# Nanobody variants against an HTH dtxR-type domain-containing protein

The target is an HTH dtxR-type domain-containing protein from the Terrabacteria group.

Target sequence: MEMEKKLTESIEDYIETIYLDFSQDNRGVRITDLAQAMGVSKASANDAVKKLKSLGYVEHERYGQIYLTDSGEAMGIKIYEKHCIITKFLNQVLDVSPKVAENDACCIEHIISDETFEKMKAYLKDNE

Starting nanobody, numbered sequentially along the chain: EVQLVESGGGLVKPGGSLRLSCAASGFTVFTNLMAWFRQAPGKEREFVSAIGFRERAFYARSVKGRFTISRDNAKNSLYLQMNSLRAEDTAVYYCAAGDITSISSSVSAFDYWGQGTLVTVSS

A model of the two together, with the target as the first chain:
């Protein structure tokens, strides 16, 4: 059974997706829209939302809409910023191709320490 | 000397399709939040679509399912494929660029703008 790493990464990917959809519309996210954005069944999206709710990252309110809690929004911002900064660093500093930079950033963003991330971020700012 | 140059606008019949292009110079489209906005006569400029990392695309509700944003990093260009066009899609379409770490559909979030290309949907 080789699914546990994907489930952990999937939970962070769900938070990021909800954050991106919520920021765009400034409204709650519907389960069907989340399932479509993640490319999964409605049942799978419901299971992920239930876990996110138990972790304190979302609230499931009023006719099926999903809202990020303050901690959920903070986590979404952090995950998305990590993806962006890591991708830019790999591409702009290390001259890694766009596709490879995106793929590697997708993995690195879930495991990178805050210290390493902050140093990458500072380097990009100083070398702009 | 950032420049965004739109092309591909024109006259098209309702139900038709059109593909807009935006050539960027002075920065790379890959590391920027790239977007399309439009402005109909007498109306405010409104968000159409944006694309960020991982080809993550965002759409205004009025165009979702009909329009597709994409980019070609090798050509440093942004595209908007517009299908099932309607009269209300008639507008000047603008290419815009902003900070990719920022998620916003607000005009004020975009620092660089092209001159626009006119799309007219009429029989």
């Amino acid at each position: 059974m080789e699914m546990e790493k994907k489930l952990t990464e999937s939970i962070e990917d769900y938070i990021e997706t909800i954050y991106l959809d919520f920021s765009q519309d400034n409204r709650g996210v519907r389960i069907t829209d989340l399932a479509q954005a993640m490319g999964v069944s409605k049942a799978s999206a419901n299971d992920a939302v239930k876990k996110l709710k138990s972790l304190g990252y979302v609230e499931h309110e009023r006719y099926g809409q999903i809202y990020l809690t303050d901690s959920g929004e903070a986590m979404g911002i952090k995950i998305y910023e990590k993806h962006c900064i890591i991708t830019k660093f790999l591409n702009q500093v290390l001259d890694v191709s766009p596709k490879v930079a995106e793929n590697d950033a997708c993995c690195i963003e879930h495991i990178i320490s805050d210290e390493t991330f902050e140093k990458m971020k500072a380097y990009l700012k100083d070398n702009e | 000397e950032v420049q965004l140059v739109e092309s591909g606008g024109g006259l098209v019949k309702p139900g038709g399709s059109l593909r807009l292009s935006c050539a960027a110079s002075g920065f790379t489209v890959f590391t920027n939040l790239m977007a399309w906005f439009r402005q109909a006569p007498g109306k405010e400029r409104e968000f159409v679509s944006a694309i960020g990392f991982r080809e993550r695309a965002f759409y205004a509700r009025s165009v979702k399912g009909r329009f597709t944003i994409s980019r070609d990093n090798a050509k440093n260009s942004l595209y908007l494929q517009m299908n099932s066009l309607r009269a209300e899609d008639t507008a000047v379409y603008y290419c815009a660029a902003g900070d990719i770490t920022s998620i916003s559909s607000s005009v004020s979030a975009f620092d660089y703008w092209g001159q626009g290309t006119l799309v007219t949907v009429s029989s």

All structures, and all verdicts on whether a change strengthens, weakens or maintains binding, come from computation rather than measurement.

## CDR2 beside target Leu20 and Gln24

Phe58→Lys, in the binder's CDR2, raises predicted affinity over the starting design. The phenyl ring lies against target Leu20 and Gln24, whereas lysine touches only Gln24, a polar neighbour that may suit it better. Elsewhere, binder Thr31 reaches target Asn91, and binder Ile103 trades target Leu20 for Tyr19. This mutant becomes the baseline.

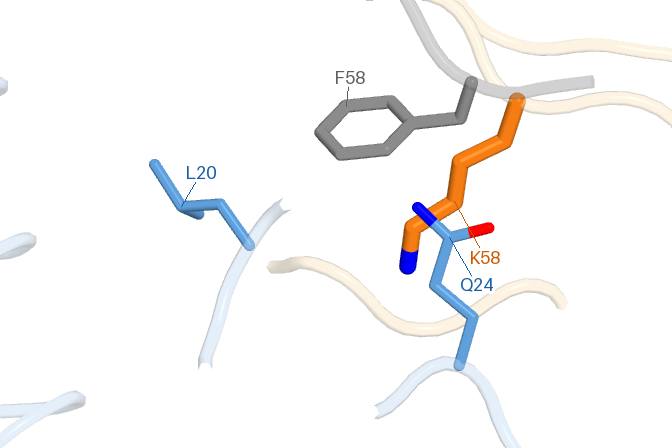
Phe58→Lys beside target Leu20 and Gln24, with the old side chain gray, the new one orange and target residues blue. Only one of the repeated predictions is pictured each time, with dashes for its possible hydrogen bonds; a bond that most other predictions lack is treated as absent in the text.

## The loops along target Tyr80 to Glu102

Phe30→Tyr + Phe53→Asn has a strongly negative predicted effect. In the baseline, CDR1 Phe30 rests on target Thr87, Asn91, Pro98 and Glu102, and CDR2 Phe53 covers target His83, Cys84, Thr87 and Glu102. The mutant cannot be placed reliably, perhaps because both changes add polarity to this shared patch.

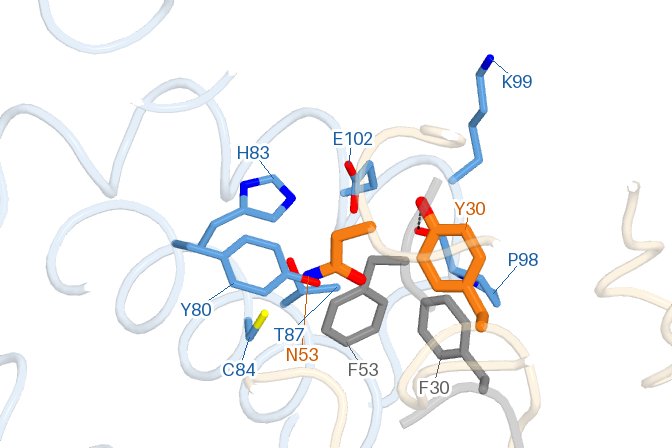
Phe30→Tyr + Phe53→Asn near target His83, Cys84, Thr87, Pro98 and Glu102.

With Phe30→Leu alone, predicted affinity falls steeply, and the binding mode becomes uncertain. Leucine is still hydrophobic, so the surface between target Thr87 and Pro98 probably needs the size or flatness of a ring.

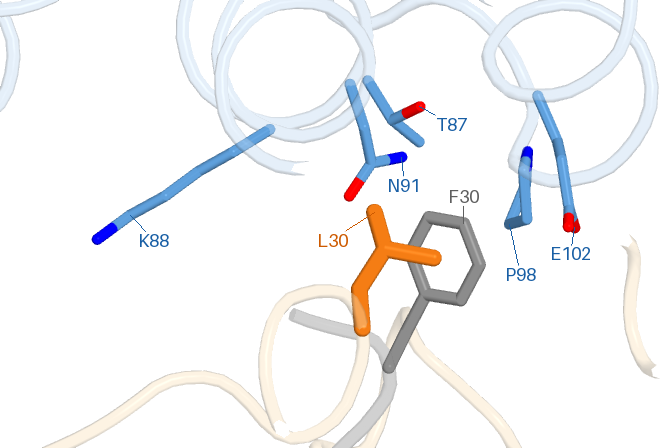
Phe30→Leu among target Thr87, Asn91, Pro98 and Glu102.

Phe30→Glu + Thr31→Val also brings a large predicted loss, with no dependable complex to inspect. Glutamate would put a negative charge near target Glu102, and valine lacks the hydroxyl with which Thr31 can hydrogen-bond to target Gln92. Either could contribute.

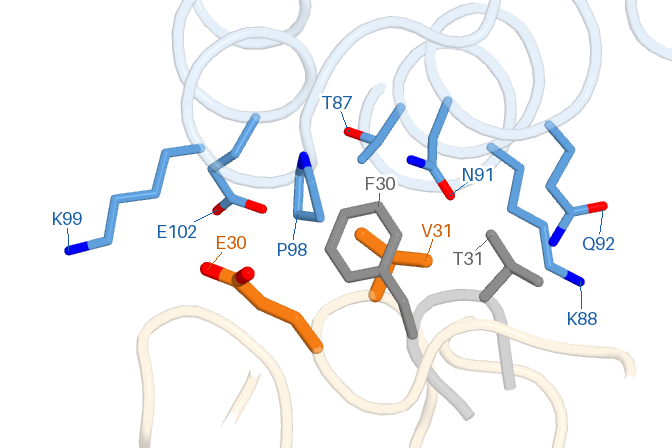
Phe30→Glu + Thr31→Val near target Lys88, Gln92, Pro98 and Glu102.

For Phe30→Val + Thr31→His, predicted affinity drops sharply and no clear arrangement emerges. Valine is probably too short to replace the ring, while histidine may fit poorly where threonine meets target Lys88, Asn91 and Gln92.

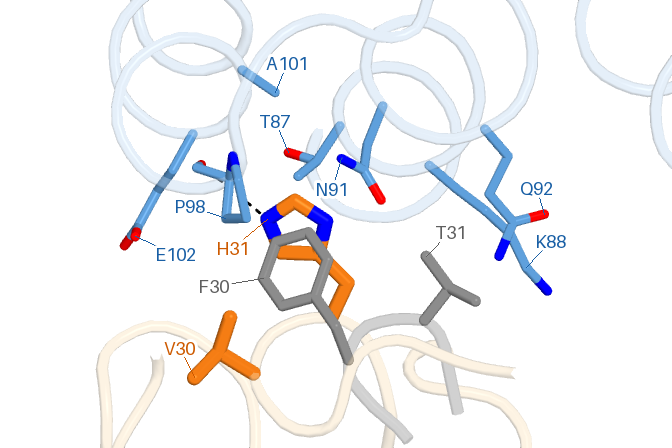
Phe30→Val + Thr31→His near target Thr87, Lys88, Asn91 and Gln92.

The predicted effect of Lys58→Glu + Ile100→Leu is strongly negative. One change reverses the charge beside target Gln24, and the other reshapes the CDR3 side chain touching target Cys84. Without a trustworthy model, the contacts cannot explain the loss.

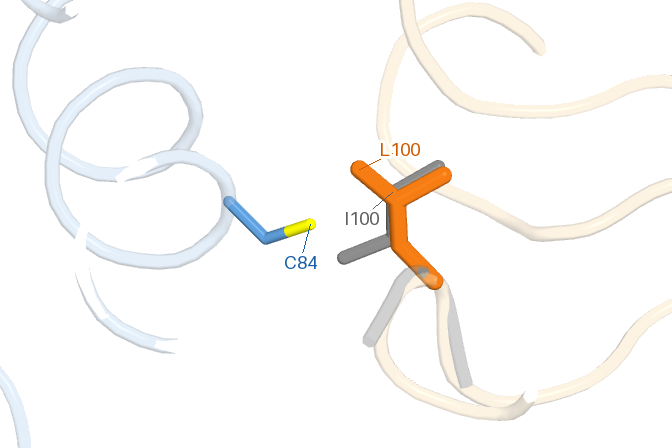
Ile100→Leu beside target Cys84.

Phe30→Asn + Phe53→Tyr greatly lowers predicted affinity and leaves the binder's position unresolved. Both phenylalanines around target Thr87 give way to more polar residues, which may undermine their packing.

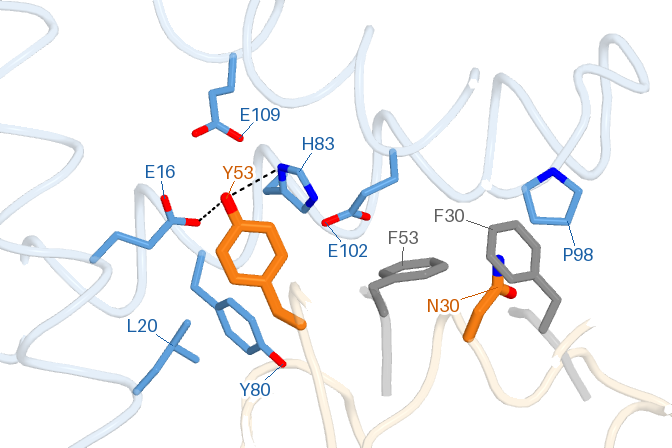
Phe30→Asn + Phe53→Tyr near target Tyr80, His83, Pro98 and Glu102.

Thr101→Trp alone causes a steep fall in predicted affinity. The small CDR3 threonine sits against target Cys84, and the mutant has no reliable placement, suggesting too little room for an indole.

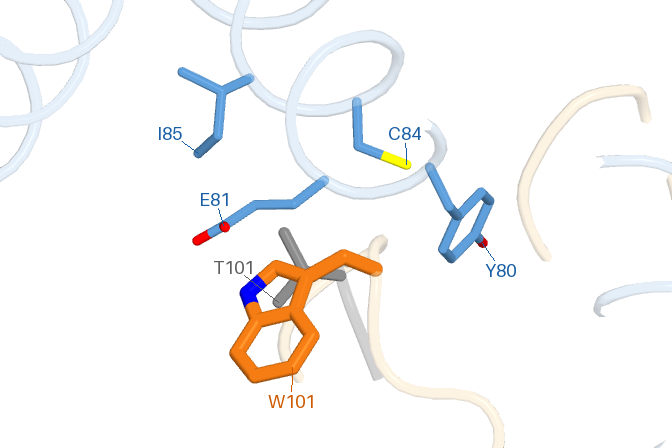
Thr101→Trp near target Tyr80, Glu81, Cys84 and Ile85.

With Phe53→Leu + Ala57→Thr, predicted affinity rises. Leucine keeps the ring's contacts with target His83, Cys84, Thr87 and Glu102, so this site apparently needs no aromatic group. At CDR2 position 57, neither residue touches the target consistently. The contacts do not reveal which change helps, and both enter the baseline alongside Lys58.

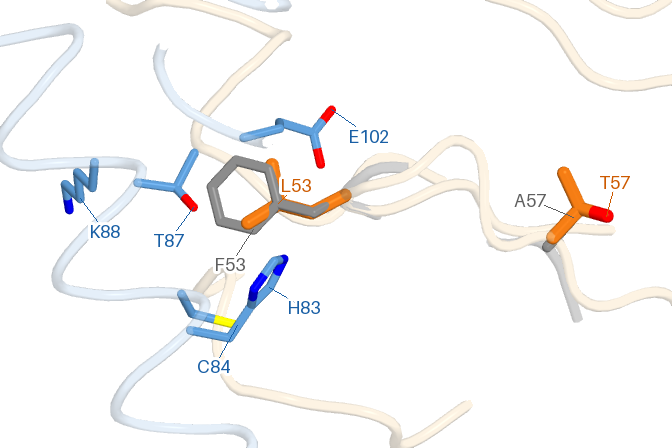
Phe53→Leu + Ala57→Thr with target His83, Cys84, Thr87 and Glu102.

On this baseline, Phe30→Val has a large negative predicted effect, and no convincing complex forms. Binder Thr31 is intact this time, so replacing the ring with valine is enough to do the damage.

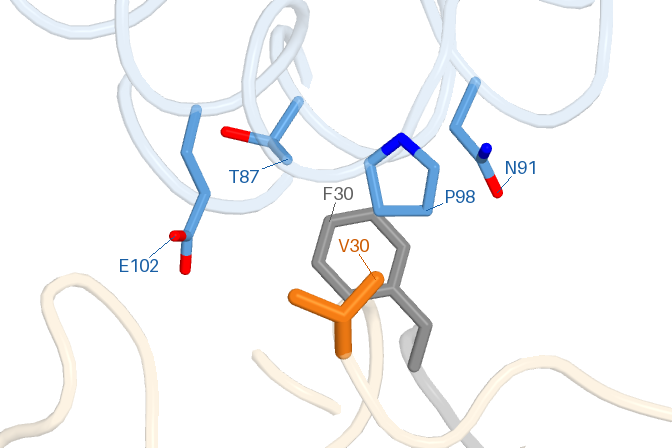
Phe30→Val among target Thr87, Asn91, Pro98 and Glu102.

## CDR2 along target Asp13 to Gln24

Lys58→Tyr + Ser105→Tyr lowers predicted affinity. Tyr58 touches target Gln24 as lysine does, and CDR3 position 105 has no lasting target contact before or after. The contacts leave this decline unexplained.

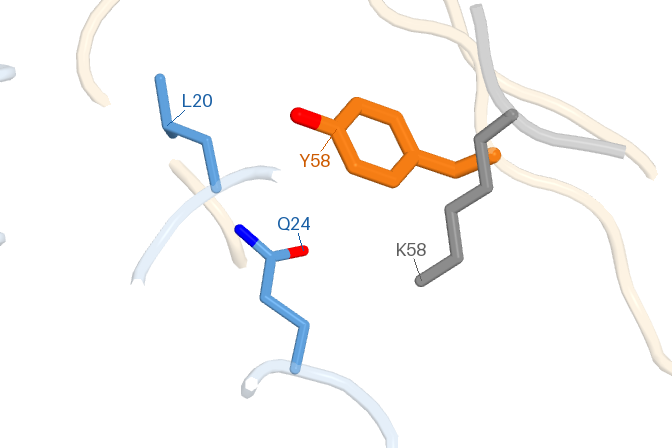
Lys58→Tyr beside target Leu20 and Gln24.

The predicted effect of Arg56→Tyr + Lys58→Gln is positive. Tyr56 stays against target Leu20 but gives up arginine's salt bridge to target Asp21, while Gln58 adds a hydrogen bond to the backbone of target Gln24.

Nearby, the backbone of binder Leu53 gains a hydrogen bond to target Tyr80. Binder Arg54 settles against target Glu16 and hydrogen-bonds to target Thr17 instead of His83, while binder Thr101 leaves target Cys84. A better-seated CDR2 may explain the gain, although neither change is tested alone. Both join the baseline.

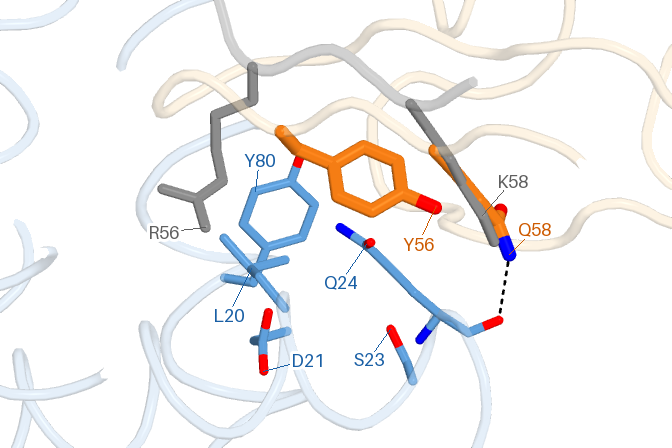
Arg56→Tyr + Lys58→Gln near target Leu20, Asp21, Gln24 and Tyr80.

## Central CDR2 and the flanking loops

With Thr31→Leu + Arg54→Tyr, predicted affinity falls far below the baseline. Leu31 loses the hydrogen bond to target Gln92. Tyr54 forms hydrogen bonds to target His83 and Thr87, but forfeits arginine's salt bridge to target Glu16 and its hydrogen bonds to target Thr17 and the Asp13 backbone. Binder Leu53 also loses its links to target Tyr80 and His83. The new bonds apparently cannot compensate.

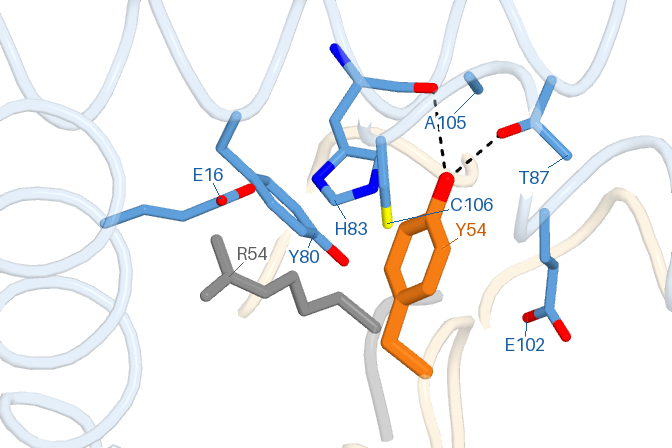
Arg54→Tyr near target Glu16, His83, Thr87 and Glu102.

Phe30→Tyr + Ile100→Ala has a negative predicted effect. Tyr30 gains a hydrogen bond to target Glu102 but leaves Thr87 and Asn91, and Ala100 only grazes target Cys84, where isoleucine sits firmly. Binder Thr31 and Ile103 lose packing against target Gln92 and Ser23, respectively. Looser packing probably outweighs the added bond.

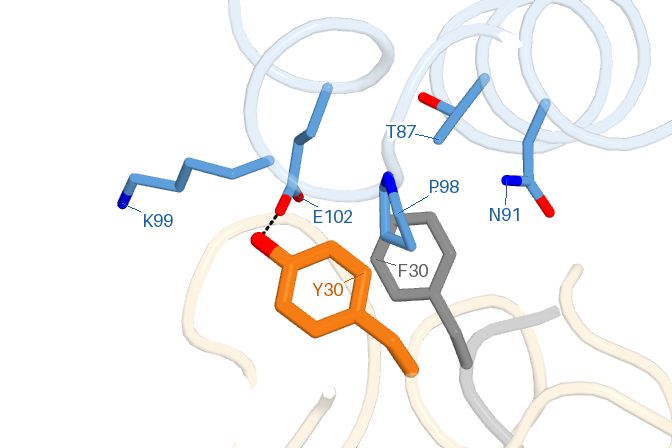
Phe30→Tyr among target Thr87, Asn91, Pro98 and Glu102.

Gly52→Leu + Ile100→Gln sharply reduces predicted affinity. Leu52 adds bulk to CDR2 yet merely brushes target Leu20 and Tyr80, and Gln100 fails to hold the contact with target Cys84, which binder Thr101 picks up. Binder Arg54 exchanges target Thr17 and Leu20 for Cys106, hinting that CDR2 is displaced.

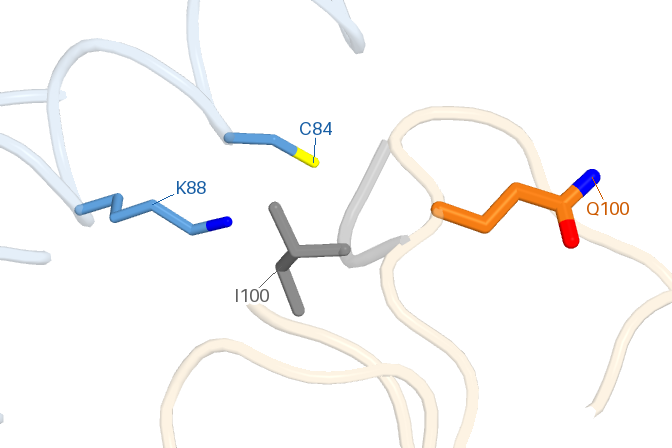
Ile100→Gln near target Cys84 and Lys88.

For Phe30→Tyr + Arg54→Trp, the predicted effect is strongly negative. Here Tyr30 keeps all the ring's packing partners and adds hydrogen bonds to target Glu102 and the Pro98 backbone. Trp54, however, retains only target His83, and binder Leu53 loses target Tyr80, His83 and Glu102. The vanished arginine network is the likelier cause, though the changes are not separated.

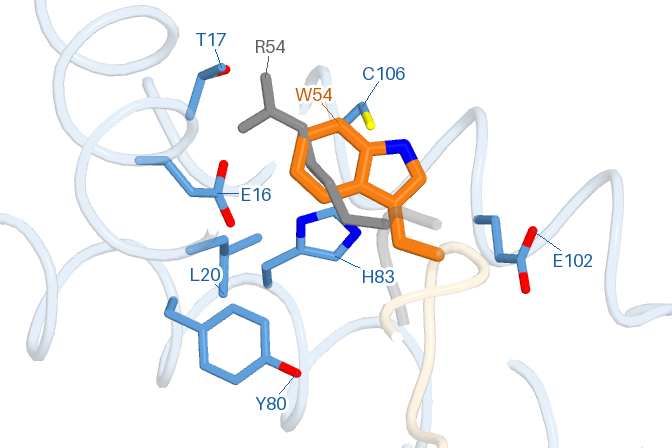
Arg54→Trp near target Glu16, Thr17, Leu20 and His83.

Leu53→Phe + Tyr56→Ile produces a large fall in predicted affinity. Phe53 touches target Tyr80 but loses the backbone hydrogen bond to it, along with the contact to target Glu102. Ile56 reaches target Leu20 and Gln24, while binder Arg54 loses its packing on target Glu16 and Leu20 and its bond to Thr17. Changing its neighbours thus seems able to unsettle the arginine.

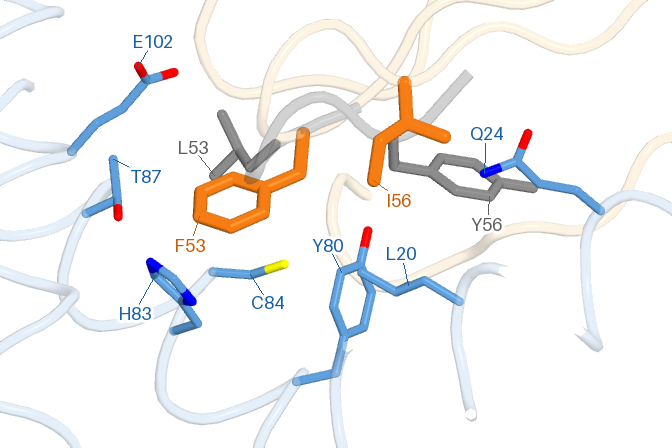
Leu53→Phe + Tyr56→Ile near target Leu20, Gln24, Tyr80 and His83.

## The whole interface

The best design carries Phe53→Leu + Arg56→Tyr + Ala57→Thr + Phe58→Gln. Its interface is modelled with confidence, and its predicted affinity is far above that of the start.

Final sequence: EVQLVESGGGLVKPGGSLRLSCAASGFTVFTNLMAWFRQAPGKEREFVSAIGLREYTQYARSVKGRFTISRDNAKNSLYLQMNSLRAEDTAVYYCAAGDITSISSSVSAFDYWGQGTLVTVSS

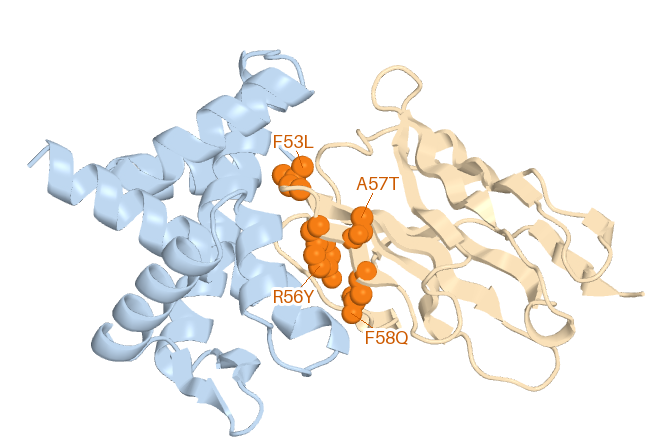
The final complex, with the target pale blue, the binder pale orange and side chains that differ from the start as orange spheres.

Against this target, the predictions favor phenylalanine at binder position 30, spanning target Thr87, Asn91, Pro98 and Glu102, with Thr31 hydrogen-bonded to target Gln92. In CDR2 they favor a compact hydrophobic leucine at 53, over target His83 and Cys84, and a long, positively charged arginine at 54 that reaches target Asp13, Glu16 and Thr17. Tyr56 covers target Leu20, while Gln58 and the backbone of Thr57 hydrogen-bond to target Gln24. In CDR3, the favored design keeps hydrophobic Ile100 on target Cys84, a small residue at 101, and Ile103 against target Tyr19, Leu20, Ser23 and Tyr80.

The clearest things to avoid, each tested alone, are leucine or valine at binder position 30 and tryptophan at 101. Paired changes also argue, less directly, against aromatics at 54, replacing Thr31 or Ile100, and bulk at 52. Extra hydrogen bonds bring no predicted gain in mutants that sacrifice the ring's packing at position 30 or the polar network of Arg54.